Side-chain substitutions in an antibody Fv designed against glycine cleavage system H protein

The starting design was an antibody Fv whose heavy-chain and light-chain loops lay across the strands, adjoining loops and a helix of glycine cleavage system H protein from Alphaproteobacteria. All structures, and all judgements of whether binding rose or fell, were computed rather than measured.

Target sequence: MIKYSEDHEWIDLNDDTGTVGISPHAIEQLGDIVFVELPDVGINVDKGDAVAVFESVKAASDIYSPASGEIIEVNTALLDDLTAITPEAAMDCWLFKVKVSDASDLDDMMDDAAYKAMIA

Starting design: VH: QVQLVQSGAEVKKPGASVKVSCKASGYTFTSLSMHWVRQAPGQGLEWIGYIFPLSGSTYYNQKFKNRVTMTRDTSTSTAYMELSRLRSEDTAVYYCARRGWGALSERDDGYIWGQGTTLTVSS VL: DIQMTQSPSSLSASVGDRVTITCKASQSLSLLGKNWLNWYQQKPGKAPKLLIYAASKLESGVPSRFSGSGSGTDFTLTISPVQAEDFATYYCQQIISRTWTFGAGTKLELK

With each chain numbered sequentially, CDR-H3 ran from target D7 to S61 and Y64, while CDR-H2 covered target I43, V45 and V53. CDR-L1 met the helix at target H25 and Q29, and CDR-L3 paired with the backbone of target A60. Each mutant was built on, and compared with, the best design so far, termed the current lead.

The first mutant carried heavy-chain F52N, replacing a CDR-H2 ring that lay against target V53 and D62. Its complex was predicted to be much tighter than the starting one, and it became the current lead. The asparagine hydrogen-bonded to the backbone of target A50, and further contacts appeared, including a hydrogen bond from heavy-chain T30 to target D49. A small amide probably suited this partly polar surface better and let neighbouring loops settle.

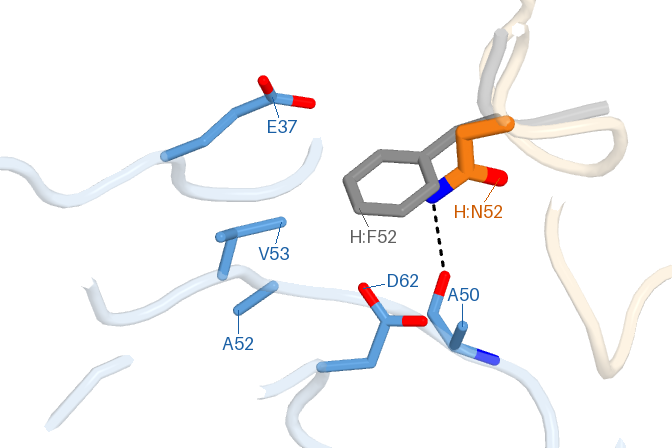
Heavy-chain F52N, with the old side chain gray, the new one orange and target residues, including A50, V53 and D62, blue. These views use one predicted model apiece and draw its polar contacts as dashes; the discussion ignores those that don't recur across predictions.

Light-chain I96T altered the CDR-L3 residue that touched target A59 and paired with the A60 backbone. With it, the modelled binder appeared to bind far less tightly, and the substitution was dropped. Threonine retained both interactions, so the contacts did not explain the loss.

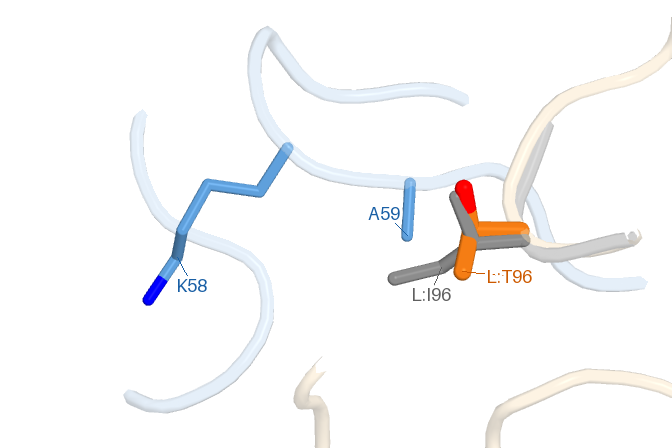
Light-chain I96T beside target K58 and A59.

Heavy-chain L54I + light-chain S97G + light-chain R98N came next. The leucine had rested on target I43, V45, D49 and V51, and the serine had grazed A60. The arginine had lain across target F35, V53 and A60, forming a salt bridge with E55. According to the structural model, the combination greatly decreased binding, and it was discarded. Isoleucine only skimmed its patch, glycine still grazed target A60, and asparagine reached A60 alone. Lost packing and charge pairing probably both contributed.

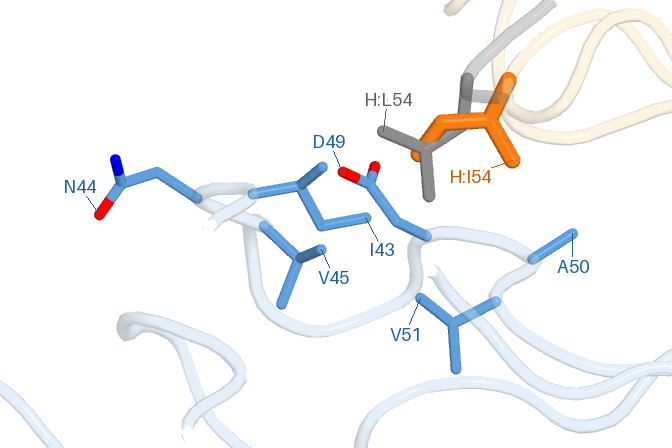
Heavy-chain L54I beside target I43, V45, D49 and V51.

Light-chain I96E returned to the isoleucine beside target A59 and A60. The computed verdict was severe impairment, and the current lead stood. The mutant could not be placed reliably on the target. Together with the threonine result, this suggested a preference for a nonpolar side chain here.

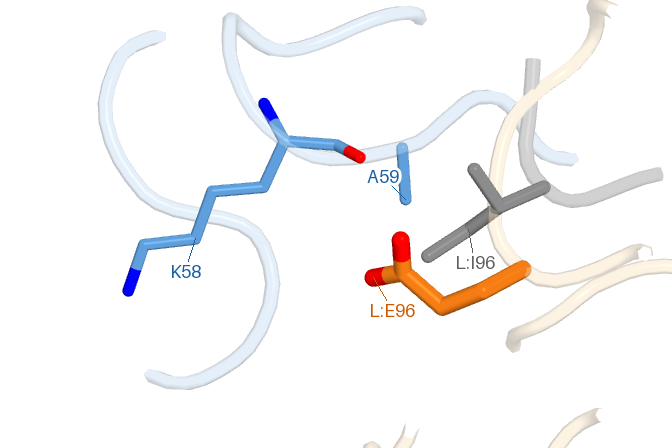
Light-chain I96E near target K58 and A59.

Light-chain L32D replaced a CDR-L1 leucine lying against target H8, H25 and Q29. The complex was predicted to be looser than that of the current lead, and leucine was kept. Aspartate hydrogen-bonded to both histidines and, through its backbone, to target Q29. These bonds may not have repaid the cost of stripping water from a carboxylate and giving up nonpolar packing.

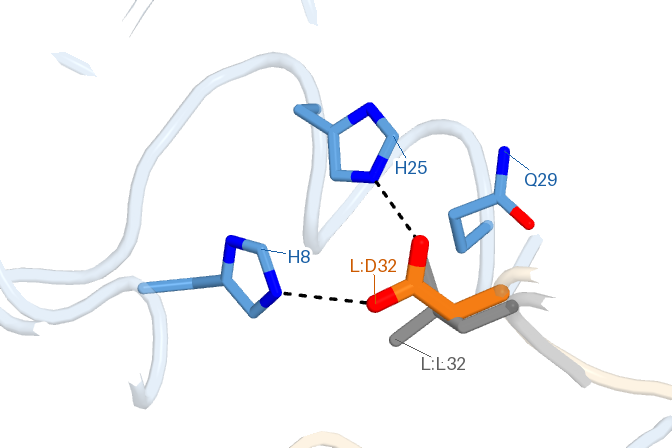
Light-chain L32D among target H8, H25 and Q29.

Heavy-chain S33N + light-chain S97G changed serines that, in the current lead, only brushed target D62 and A60, respectively. With both substitutions, the binder appeared in the model to bind more tightly, and it became the current lead. The CDR-H1 asparagine hydrogen-bonded to target D62, whereas glycine remained marginal. The amide's longer reach was a plausible cause, although neither substitution was tested alone.

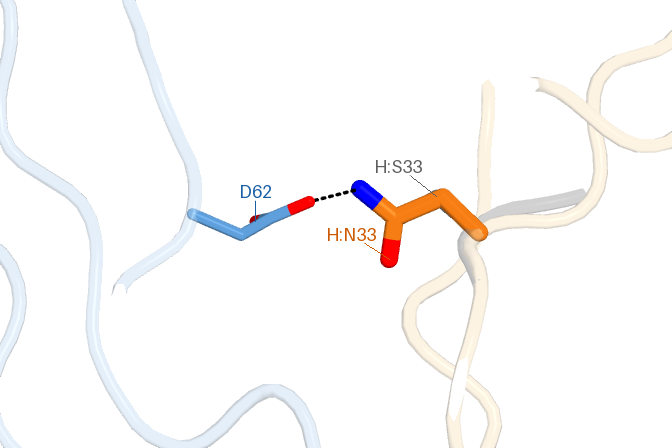
Heavy-chain S33N beside target D62.

Heavy-chain W101L + light-chain L32S shortened the tryptophan on target Y64 and the leucine on target H8, H25 and Q29. The structural model indicated a large decrease in binding, and the pair was set aside. The new leucine still met target Y64, but serine offered only a backbone hydrogen bond to Q29, and heavy-chain A103 lost its bond to target S61. Reduced packing against the helix probably contributed, consistent with the aspartate mutant.

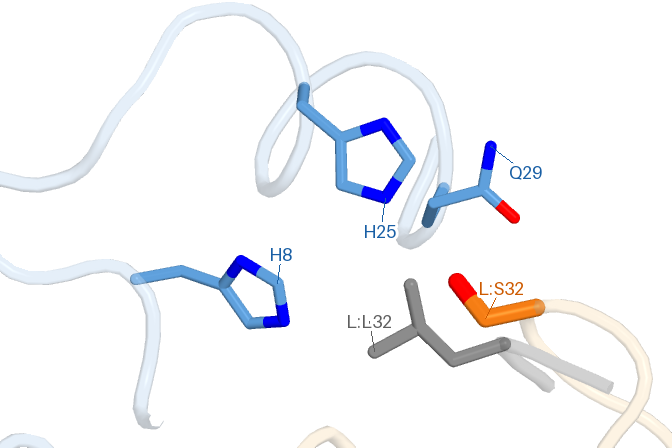
Light-chain L32S with target H8, H25 and Q29.

Heavy-chain S57R+L104F enlarged a serine hydrogen-bonded to target E37 and a CDR-H3 leucine nestled against target A26, L30 and S61. The predicted verdict was impairment, so neither was retained. Yet arginine formed salt bridges with target E37 and D40, and phenylalanine additionally reached D7, I22 and I63. The richer contacts did not account for the outcome, though crowding by the ring was possible.

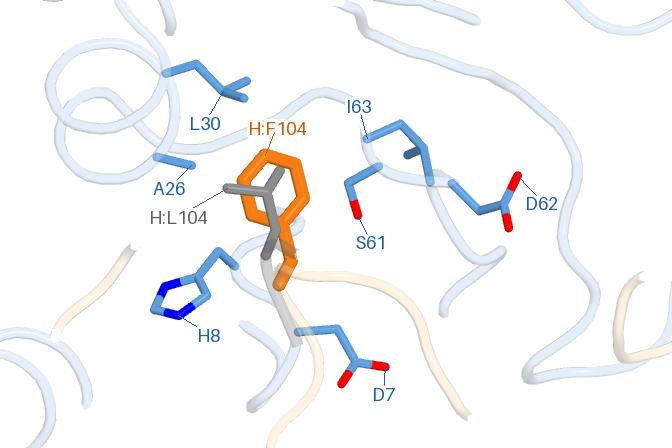
Heavy-chain L104F among target D7, A26, L30, S61 and I63.

Light-chain L31I+R98T exchanged the leucine touching target Q29, L30 and A59 and the arginine engaging target F35, E55 and A60. This complex was expected to be much looser, leaving the current lead in place. No dependable arrangement emerged, so contacts could not be assigned, but threonine could not have supplied the salt bridge.

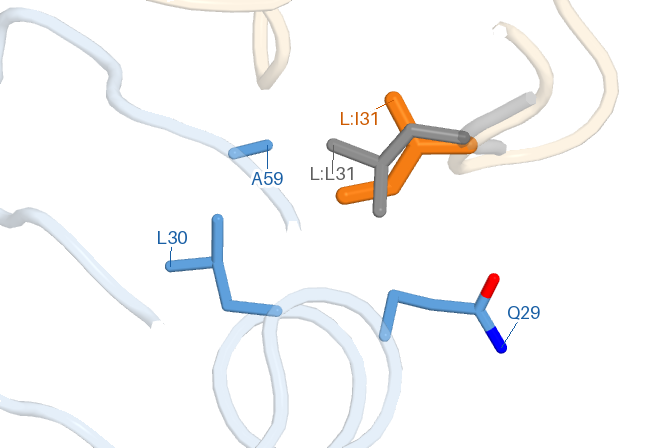
Light-chain L31I near target Q29, L30 and A59.

In heavy-chain L32H + heavy-chain W101R + light-chain I95V, only the tryptophan had made steady contact, with target Y64. With these substitutions, the modelled binder appeared to bind more tightly, and all were carried forward. Arginine preserved that packing and added a salt bridge to target D7, while heavy-chain T30 gained a backbone hydrogen bond with target A50. Histidine and valine made no lasting contact. Charge complementarity was a likely explanation, but indirect effects of the other substitutions could not be excluded.

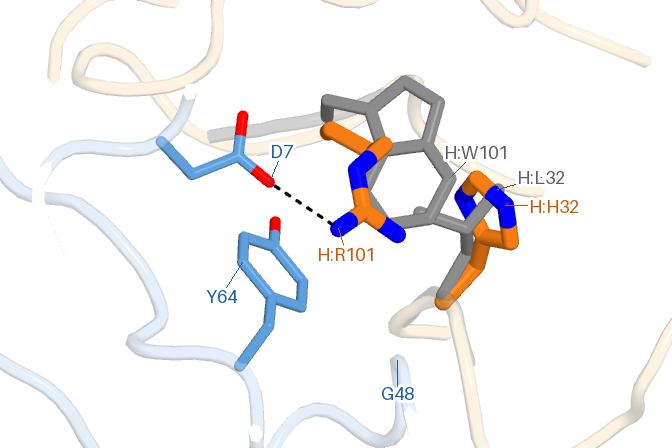
Heavy-chain W101R and L32H with target D7, G48 and Y64.

Heavy-chain L104P + light-chain I96T altered residues whose backbones bonded to target S61 and A60, respectively, and whose side chains packed nearby. According to the model, binding fell sharply, and the mutant was not kept. Its position on the target was uncertain. Proline lacks an amide hydrogen and may have disturbed the CDR-H3 backbone, although the threonine had already been unfavourable alone.

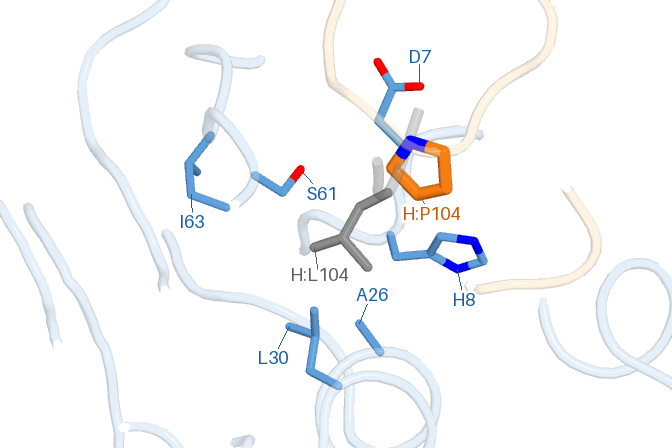
Heavy-chain L104P near target A26, L30 and S61.

Heavy-chain S105G removed a CDR-H3 hydroxyl hydrogen-bonded to target D7. The computed verdict was a large impairment, and serine stayed. Glycine merely skirted target E6, D7 and H8. Heavy-chain R101 gained a bond to the target G48 backbone, but several distant contacts disappeared, including that of light-chain R98 with target V53. The serine probably both anchored and stiffened the loop.

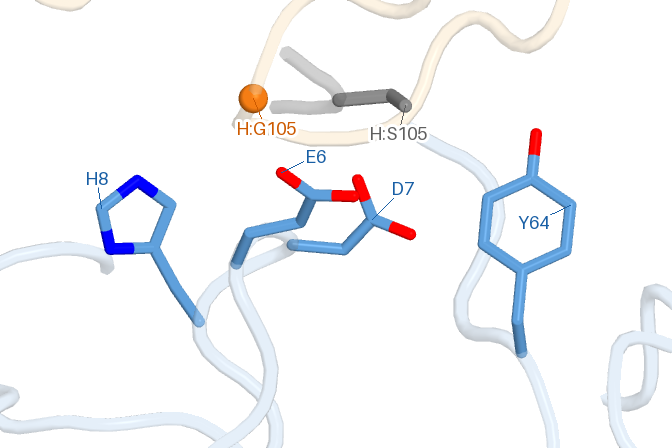
Heavy-chain S105G beside target E6, D7 and H8.

Light-chain R98H changed only the arginine spanning target F35, V53, E55 and A60. The complex was predicted to be far looser than that of the current lead, which was retained. Histidine touched only target A60, and CDR-L1 lost contacts with target V57 and A59. Shorter and mostly neutral, histidine presumably could neither cover the nonpolar patch nor pair with the glutamate.

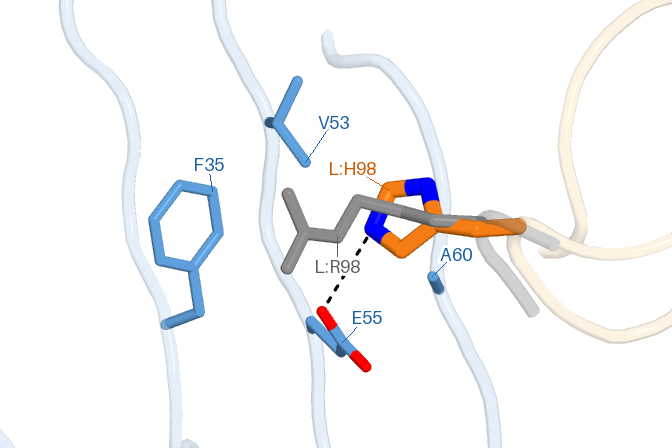
Light-chain R98H with target F35, V53, E55 and A60.

Heavy-chain L104F + heavy-chain Y111D + light-chain L31V replaced, in order, the leucine on target A26, L30 and S61, a tyrosine without steady contact, and the leucine on target Q29, L30 and A59. With them, the modelled binder appeared to bind less tightly, and they were dropped. Phenylalanine lost target A26 and the backbone bond to S61, valine kept only A59, and aspartate remained unengaged. Both leucines may have fitted better, but the effects were not separated.

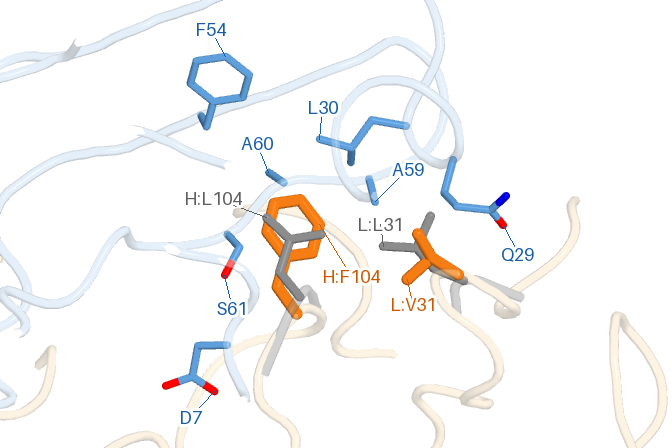
Heavy-chain L104F and light-chain L31V with target Q29, L30, A59 and S61.

The best design overall carried heavy-chain L32H+S33N+F52N+W101R and light-chain I95V+S97G. Its interface was modelled with confidence, and its predicted binding far exceeded that of the start.

Final design: VH: QVQLVQSGAEVKKPGASVKVSCKASGYTFTSHNMHWVRQAPGQGLEWIGYINPLSGSTYYNQKFKNRVTMTRDTSTSTAYMELSRLRSEDTAVYYCARRGRGALSERDDGYIWGQGTTLTVSS VL: DIQMTQSPSSLSASVGDRVTITCKASQSLSLLGKNWLNWYQQKPGKAPKLLIYAASKLESGVPSRFSGSGSGTDFTLTISPVQAEDFATYYCQQVIGRTWTFGAGTKLELK

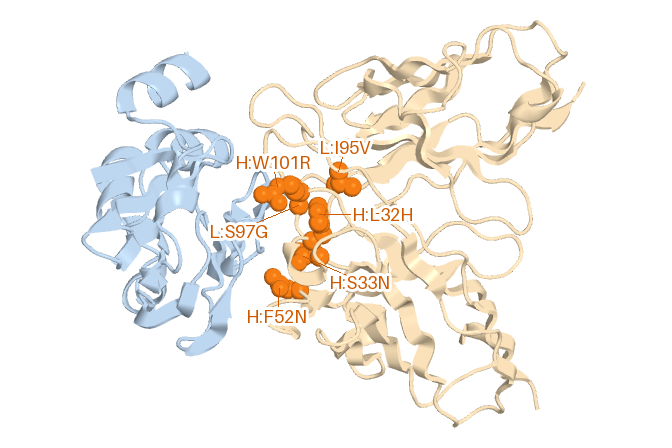
The final complex, with the target pale blue, the binder pale orange and side chains differing from the start as orange spheres.

The predictions favoured a small amide at heavy-chain position 52, facing the target A50 backbone. With support only from combined substitutions, they also favoured heavy-chain N33 and R101 opposite target D62 and D7, and leucines at heavy-chain 54 and 104 and light-chain 31 for nonpolar packing. Single substitutions supported the hydroxyl of heavy-chain S105 at target D7, nonpolar light-chain L32 and I96, and the long, positive light-chain R98 beside target F35 and E55. The predictions argued against shortening that arginine, removing that hydroxyl or making those nonpolar positions polar, and less directly against proline or phenylalanine at heavy-chain 104. Added hydrogen bonds or salt bridges did not by themselves ensure tighter predicted binding.